The target is a DUF3219 family protein from Bacillales, possibly just one domain of it.

Target sequence: MAKQVILNGNRIDVYNYKEETVAEKGEQAIHLSFDFKVSHQEYHDITTLLYDLYFDVSVPEDALEFRGMIDKYYTSLTNLYEEDAVGEFHLELKETDGEED

Starting nanobody (VHH), numbered sequentially along the chain: QVQLAETGGGLVQPGGARTLSCAASESIISTWDIGWYRQAPGKPRELVAEIKSDGEIEYGDSLKGRFTISRDNAANTVNLQMNNLAPEDTALYYCNAFYEDPYNDAMYWGQGTQVTVSS

The predicted pose of the binder on its target:
């Protein structure tokens, strides 16, 4: 599934997008799961973005906005020695459930 | 994929002690950066202690030497020993695992374990 996710104003084209409501310690929370690709040149900018704990998350196609945090991510580069190297990111975000009591 | 499980939380009296344990679903405890964070209601999540892959340890600023982080490679856990607990230590305590090399990055949070300090 091709979609766009905006994290703190940074637009990312995503695929394998999944949106769920899950029951966690803070009751019901939105959980997003998706993949995206980055070029070798974009890698540090993306990892710098992902260093933030909290995100203003927007999914315009679904009219969805929430405050969230990263639950997990992992990445791999296909080959650092090729000019067109691409990193594959998997990212999971969850809605914050109690930070703003 | 990695899953982190925190245990050891619960209710404790002021001045008491607790050991929290973070277990990983894969053998990463000896090779990844593993940290303990905490979050009190209405406050941002803050570092409590981190043990780096090279063994370097960092503690949060306000802990006054009361907390000790250690790695137990045989049990595949990272433990947080908390002593002389006070009401301000009441929080949800989270395990974090982080890995970075030239080819791969990964970061995982646990679900958290509640520590409540009350009389």
């Amino acid at each position: 599934m091709a979609k766009q996710v905006i994290l703190n104003g940074n637009r990312i084209d995503v695929y394998n997008y999944k949106e769920e409501t899950v029951a966690e310690k803070g009751e019901q929370a939105i959980h997003l799961s998706f993949d995206f690709k980055v070029s070798h040149q974009e890698y540090h900018d993306i990892t710098t973005l992902l260093y933030d704990l909290y995100f203003d998350v927007s999914v315009p196609e679904d009219a969805l906005e929430f405050r969230g945090m990263i639950d997990k991510y992992y990445t791999s580069l296909t080959n650092l020695y090729e000019e067109d190297a691409v990193g594959e990111f998997h990212l999971e975000l969850k809605e914050t459930d109690g930070e703003e009591d | 994929q990695v899953q982190l499980a925190e245990t050891g939380g619960g209710l404790v009296q002021p001045g008491g002690a607790r050991t929290l344990s973070c277990a990983a679903s894969e053998s990463i405890i000896s090779t990844w950066d593993i940290g303990w964070y905490r979050q009190a209601p209405g406050k941002p999540r803050e570092l409590v202690a981190e043990i780096k892959s090279d063994g370097e340890i960092e503690y949060g600023d306000s802990l006054k030497g009361r907390f000790t982080i250690s790695r137990d490679n045989a049990a595949n856990t990272v433990n947080l020993q908390m002593n002389n607990l006070a009401p301000e230590d009441t929080a949800l305590y989270y395990c974090n695992a982080f890995y970075e090399d030239p080819y791969n990055d990964a970061m995982y949070w646990g679900q958290g374990t509640q520590v409540t300090v009350s009389s």

All structures and binding outcomes here are computed predictions, not measurements.

Do Asp105 to Met and Met107 to Gly, both in the binder's CDR3 loop, make a better binder? Asp105 hydrogen-bonds to the target's Tyr43 and pairs backbones with its Thr75. Met107 packs against the target's Ile70 and Tyr73, and pairs backbones with Tyr73.

Result: No, a far worse one by prediction, with no reliable binding arrangement. Losing a polar contact and hydrophobic packing could both matter, but their shares cannot be separated.

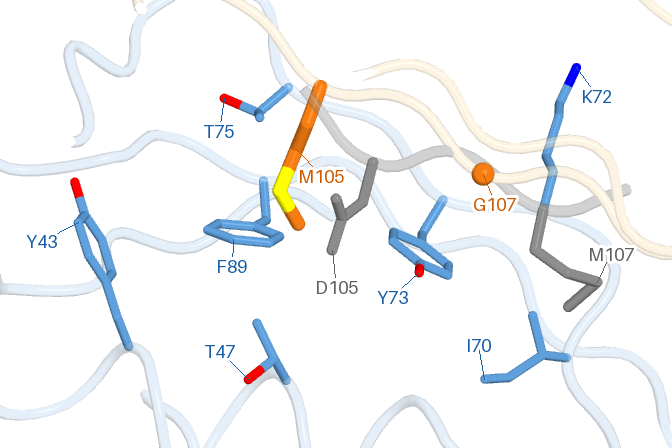
Asp105 to Met and Met107 to Gly, with old side chains gray, new ones orange and target residues, including Tyr43, Ile70, Tyr73 and Thr75, blue. In every panel, a dashed line is a polar contact in that particular model; a bond that most other predictions lack is treated as absent in the text.

Would you keep or drop Pro102 to Asp? This CDR3 proline only grazes Leu77 and Leu80 in a target loop.

Result: Drop it; predicted binding suffers, and the binder's placement becomes uncertain. Such light contacts explain little, so proline's rigidity may be what helps.

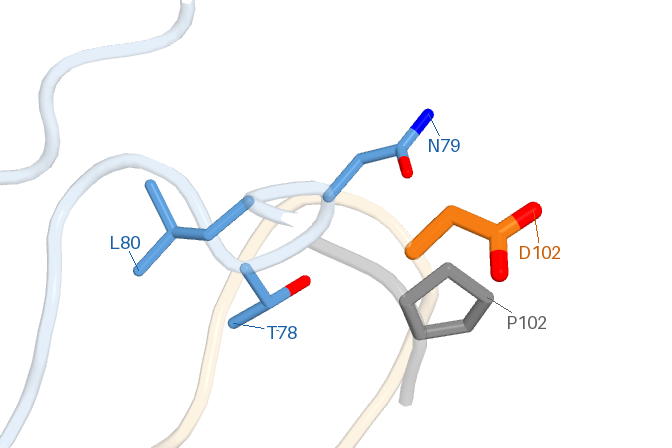
Pro102 to Asp, with target Thr78, Asn79 and Leu80.

What are Phe98 to Ile and Met107 to Phe likely to do to binding? Phe98, in CDR3, brushes the target's Tyr73, while Met107 rests on Ile70 and Tyr73.

Result: Likely diminish it greatly. No dependable complex emerges. Both positions stay hydrophobic, so shape may be the trouble at either one.

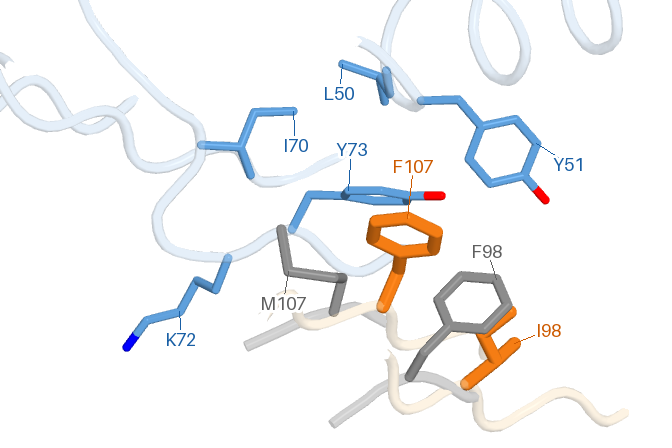
Phe98 to Ile and Met107 to Phe, with target Tyr51, Ile70 and Tyr73.

Assume Ala106 to Phe and Met107 to Glu are introduced. Is binding predicted to drop? Ala106, in CDR3, lies against the target's Tyr74, and Met107 against Ile70 and Tyr73.

Result: Yes, it is predicted to drop steeply, with no settled fit. The ring may crowd the target strand, or the charge may sit badly on a hydrophobic patch.

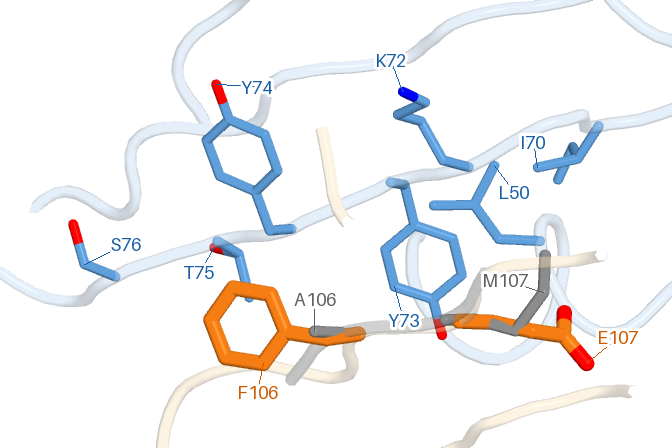
Ala106 to Phe and Met107 to Glu, laid onto the earlier design's pose, with target Ile70, Tyr73 and Tyr74.

Does Asp101 to Ser make a better binder? This CDR3 aspartate has no lasting contact with the target.

Result: No, it is predicted to be about the same, so the starting sequence remains the working design. Serine makes no steady contact either, which probably explains why removing the charge matters so little.

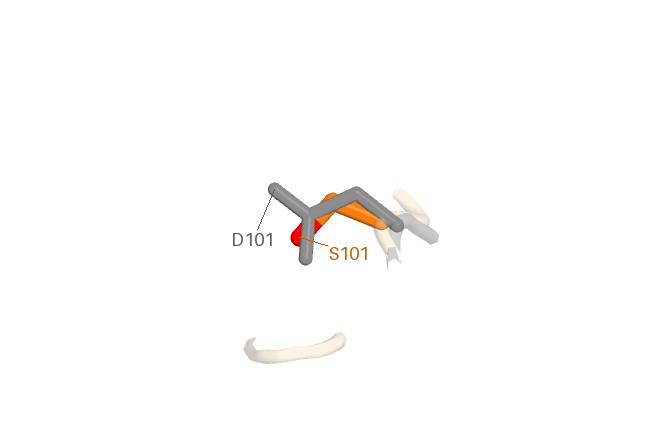
Asp101 to Ser, with no target residue close enough to draw.

Would you keep or drop Met107 to Ser on its own? The methionine covers the target's Ile70 and Tyr73.

Result: Drop it; predicted binding suffers badly, and the binder finds no convincing position. Serine could in principle pair its backbone just as methionine does, so the loss points to the long hydrophobic side chain.

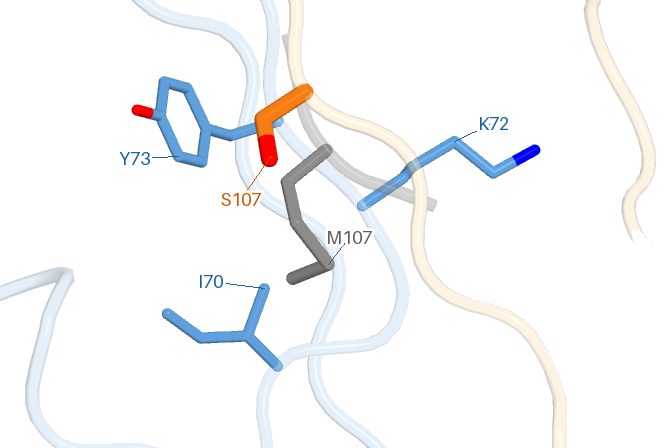
Met107 to Ser, with target Ile70, Lys72 and Tyr73.

What is Asn104 to Gln likely to do to binding? This CDR3 asparagine lightly touches the target's Tyr43 and Thr75.

Result: Likely enhance it, and this candidate becomes the working design. Gln104 grazes Thr75 and Leu77, while the binder's Asp105 gains packing against Tyr43. The benefit may be indirect, through a better-seated loop.

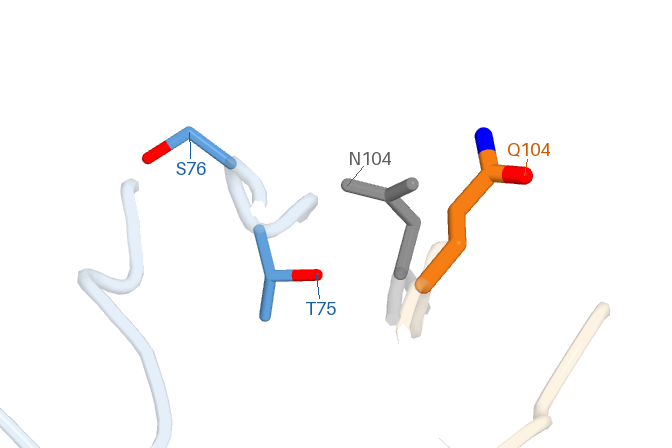
Asn104 to Gln, with target Thr75 and Ser76.

Assume Pro102 to Asp is introduced alongside the retained Gln104. Is binding predicted to drop? Here the proline has no consistent target contact.

Result: Yes, it is predicted to drop sharply, leaving no trustworthy complex. Contacts cannot explain this, which again suggests that proline shapes the loop, or that a negative charge is unwelcome here.

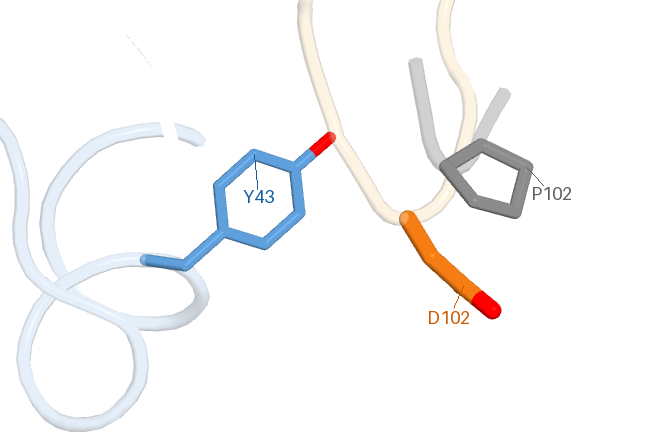
Pro102 to Asp, laid onto the earlier design's pose, with target Tyr43.

Do Tyr103 to Phe and Tyr108 to Arg, both in CDR3, make a better binder? Tyr103 skims the target's Thr75, Ser76 and Leu77, and Tyr108 packs against its Lys72.

Result: No, a far worse one by prediction, with no clear placement. Arginine may repel Lys72, though the hydroxyl lost from position 103 could also contribute.

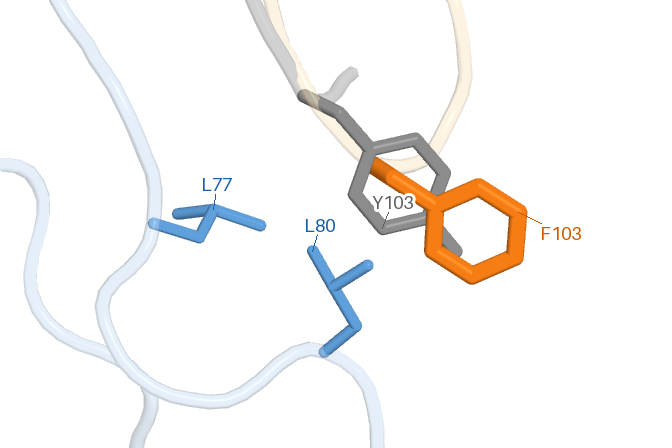
Tyr103 to Phe, with target Leu77 and Leu80.

Would you keep or drop Met107 to Leu? The methionine still packs on the target's Ile70 and Tyr73 and pairs backbones with Tyr73.

Result: Drop it; predicted binding suffers greatly, and the complex is no longer well defined. Leucine is hydrophobic too, but shorter and branched, so this site probably favors methionine's reach and flexibility.

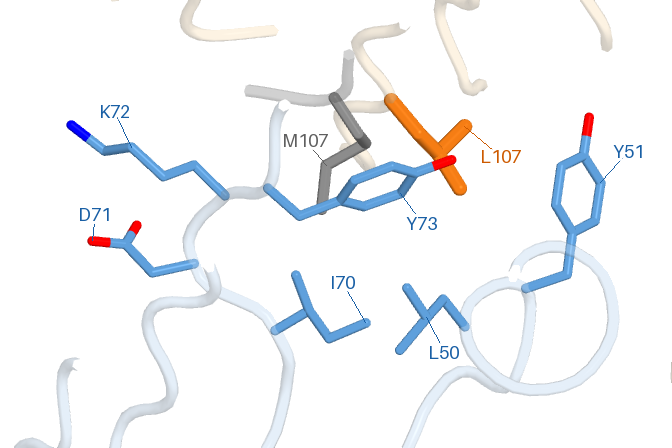
Met107 to Leu, with target Leu50, Tyr51, Ile70 and Tyr73.

What is Asp105 to Pro likely to do to binding? The aspartate hydrogen-bonds to the target's Tyr43, packs against Tyr43, Thr75 and Phe89, and bonds to Thr75 through its backbone.

Result: Likely enhance it, so Pro105 joins Gln104 in the working design. Proline packs on Tyr73, Thr75 and Phe89. It gives up the backbone pairing but retains a backbone hydrogen bond to Thr75, while the backbone of the binder's Tyr103 now bonds to Tyr43. A compact, uncharged residue may suit these aromatic surroundings better than a carboxylate.

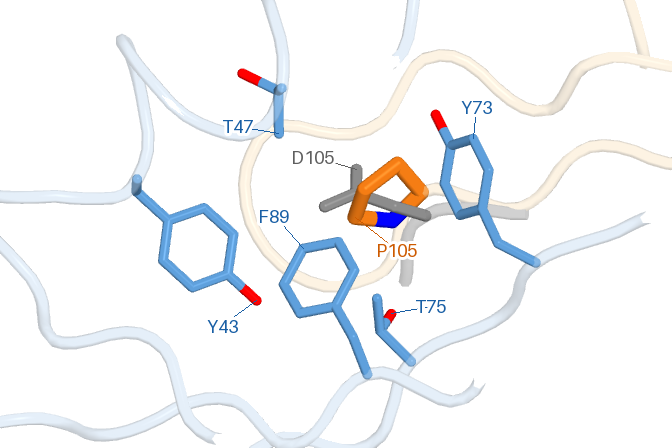
Asp105 to Pro, with target Tyr43, Tyr73, Thr75 and Phe89.

Assume Pro105 to Gly and Ala106 to Leu are introduced. Is binding predicted to drop? Pro105 nestles against the target's Tyr73, Thr75 and Phe89, and Ala106 against Tyr74.

Result: Yes, it is predicted to drop a long way, with no credible arrangement. Glycine may loosen the loop or leucine may crowd Tyr74; this candidate cannot distinguish the two.

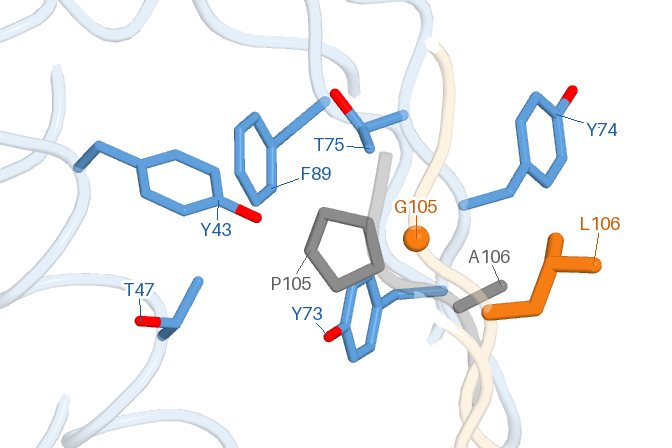
Pro105 to Gly and Ala106 to Leu, with target Tyr73, Tyr74, Thr75 and Phe89.

Does Ala106 to Pro make a better binder? The alanine touches the target's Tyr74, between binder residues whose backbones bond to Thr75 and Tyr73.

Result: No, it is predicted to be far worse, and its position on the target is uncertain. Proline restricts the backbone and lacks an amide hydrogen, so it may distort the stretch that lies along the target strand.

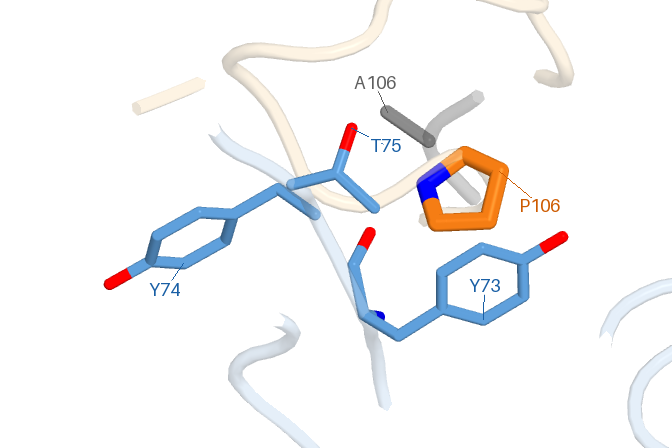
Ala106 to Pro, laid onto the earlier design's pose, with target Tyr73, Tyr74 and Thr75.

Would you keep or drop Tyr108 to Glu? In the working design, this ring lies against the target's Lys72 and Tyr74.

Result: Drop it; predicted binding suffers. Glutamate packs on Lys72 and forms a salt bridge with it, but no longer packs on Tyr74, and the binder's framework Gln1 loses its hydrogen bond to that tyrosine. The charge pair apparently cannot repay the lost aromatic packing.

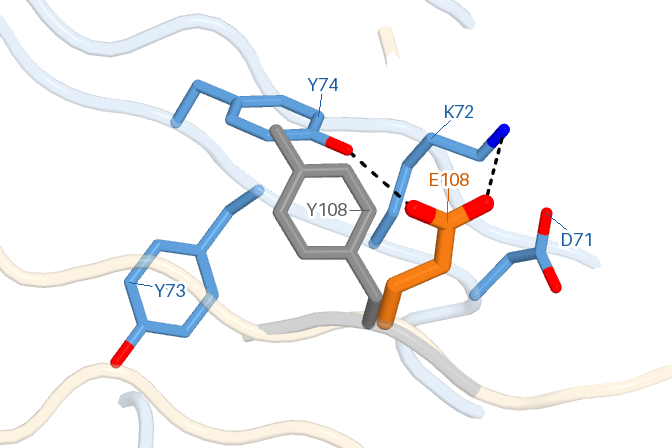
Tyr108 to Glu, with target Lys72 and Tyr74.

What is Tyr108 to Gln, a neutral replacement, likely to do to binding? Again the tyrosine spans the target's Lys72 and Tyr74.

Result: Likely diminish it. Glutamine packs against Lys72 alone. Since charged and neutral replacements both give up Tyr74, the broad ring is probably what counts.

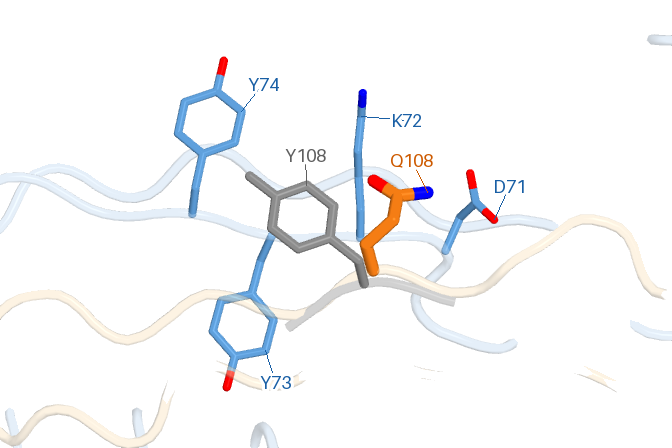
Tyr108 to Gln, with target Lys72 and Tyr74.

Assume Phe98 to Trp and Met107 to Phe are introduced. Is binding predicted to drop? Phe98 now rests on the target's Tyr51, and Met107 on Ile70 and Tyr73.

Result: Yes, it is predicted to drop heavily. Yet both new residues retain the old contacts, Trp98 adds a hydrogen bond to Tyr73, and the binder's framework Gln39 gains one to the target's Asp97. The contacts do not explain the loss, though the larger rings may fit poorly together.

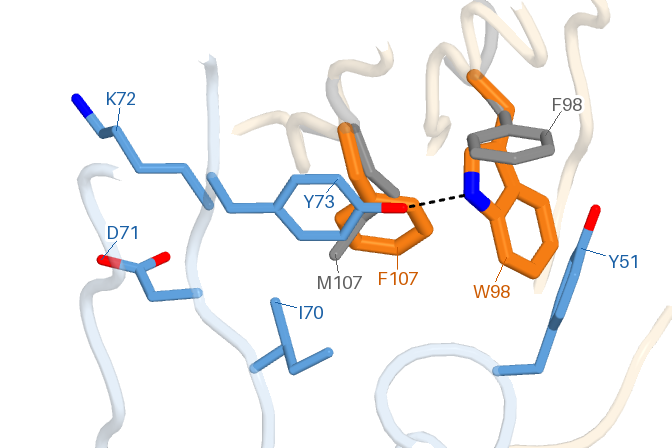
Phe98 to Trp and Met107 to Phe, with target Tyr51, Ile70 and Tyr73.

Do Pro105 to Leu and Met107 to Phe make a better binder? Pro105 contacts the target's Tyr73, Thr75 and Phe89, and Met107 its Ile70 and Tyr73.

Result: No, a worse one by prediction. Leu105 packs on Tyr73 and Phe89 and restores backbone pairing with Thr75, while Phe107 keeps methionine's partners. The binder's Pro102 and Tyr103 gain packing on the target's Tyr81 and Asn79 respectively, but Tyr103 loses its bond to Tyr43. Added bulk at either position may displace the loop.

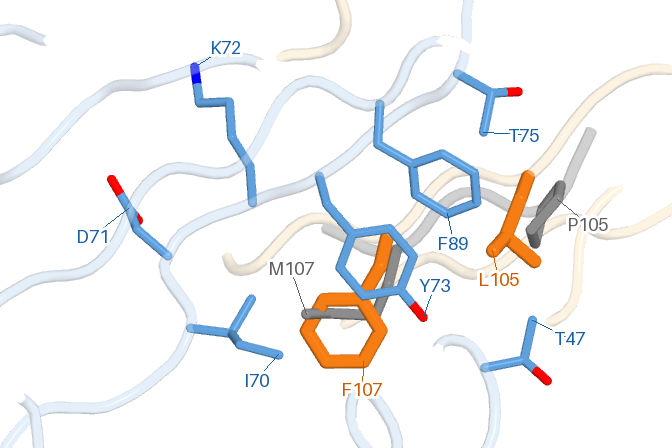
Pro105 to Leu and Met107 to Phe, with target Ile70, Tyr73, Thr75 and Phe89.

Would you keep or drop Gln104 to Gly together with Pro105 to Ala? Gln104 leans on the target's Leu77. Pro105 packs on Tyr73, Thr75 and Phe89, with a backbone bond to Thr75.

Result: Keep them; predicted binding improves, making this the working design. The backbone of Gly104 bonds to Tyr43 as Tyr103 lets go. Ala105 sheds proline's packing but regains backbone pairing with Thr75. The binder's Glu100 now packs on and hydrogen-bonds to the target's Thr47, and Gln1 bonds to Lys72. Small residues may let the loop settle closer, though neither substitution can be credited alone.

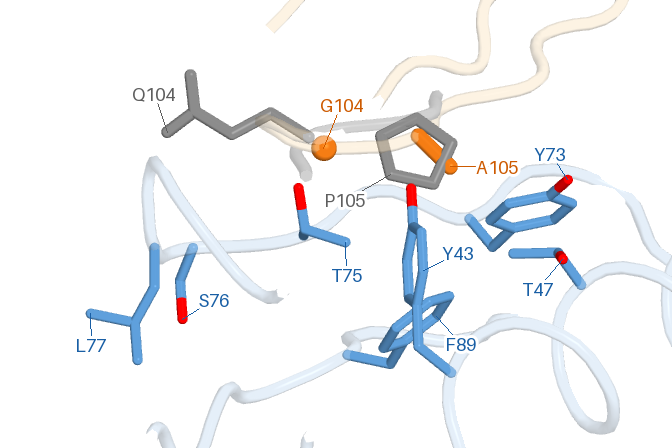
Gln104 to Gly and Pro105 to Ala, with target Tyr43, Thr47, Thr75 and Leu77.

What is Met107 to Leu likely to do to binding with Gly104 and Ala105 in place? The methionine still sits on the target's Ile70 and Tyr73.

Result: Likely diminish it. Leucine keeps those contacts and the backbone pairing, while the binder's Tyr103 pairs with the target's Thr78 and Ala105 gains packing on Tyr73. However, Tyr108 loses its packing on Tyr74, and framework Trp109 its packing on the target's Met69. The branched side chain may shift its neighbors along the strand.

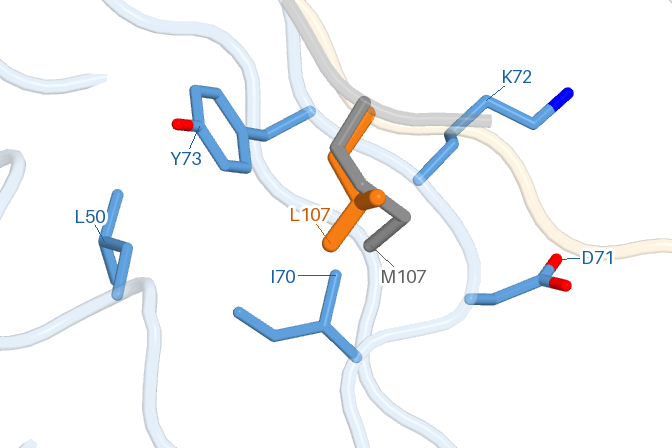
Met107 to Leu, with target Leu50, Ile70 and Tyr73.

The best design overall differs from the start by Asn104 to Gly and Asp105 to Ala. It is predicted to bind far better, with moderate confidence in the modelled interface.

Final sequence: QVQLAETGGGLVQPGGARTLSCAASESIISTWDIGWYRQAPGKPRELVAEIKSDGEIEYGDSLKGRFTISRDNAANTVNLQMNNLAPEDTALYYCNAFYEDPYGAAMYWGQGTQVTVSS

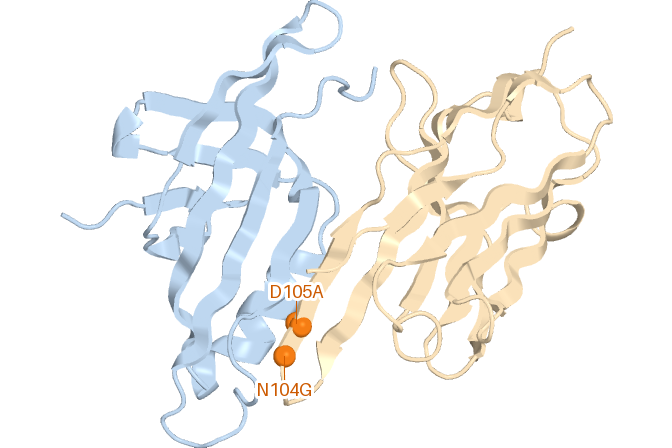
The whole final complex, with the target pale blue, the binder pale orange and side chains that differ from the start as orange spheres.

So what does this target want from a binder? The predictions favor a segment running along its strand from Met69 to Thr75, with binder residues 105, 107 and 109 pairing backbones with Thr75, Tyr73 and Asp71. They favor methionine at 107 against Ile70 and Tyr73, a small alanine at 106 beside Tyr74, and tyrosine at 108 across Lys72 and Tyr74. A compact, uncharged residue does well at 105, best as alanine with glycine at 104. In that design, the backbones of Asp101 and Gly104 bond to Tyr43 on the target's helix, and Glu100 bonds to Thr47.

The framework contributes too, though no candidate varies it. The binder's Gln1 bonds to the target's Lys72 and Tyr74, Pro44 and Arg45 meet its Tyr54, and Trp109 packs on Leu53, Met69 and Asp71.

The predictions argue against replacing Met107, even with leucine, against aspartate at 102 or proline at 106, and against trading the Tyr108 ring for a polar side chain, even one that makes a salt bridge. Larger residues at 106 and changes at 98 also fare badly, but appear only alongside other substitutions, so that warning is less certain.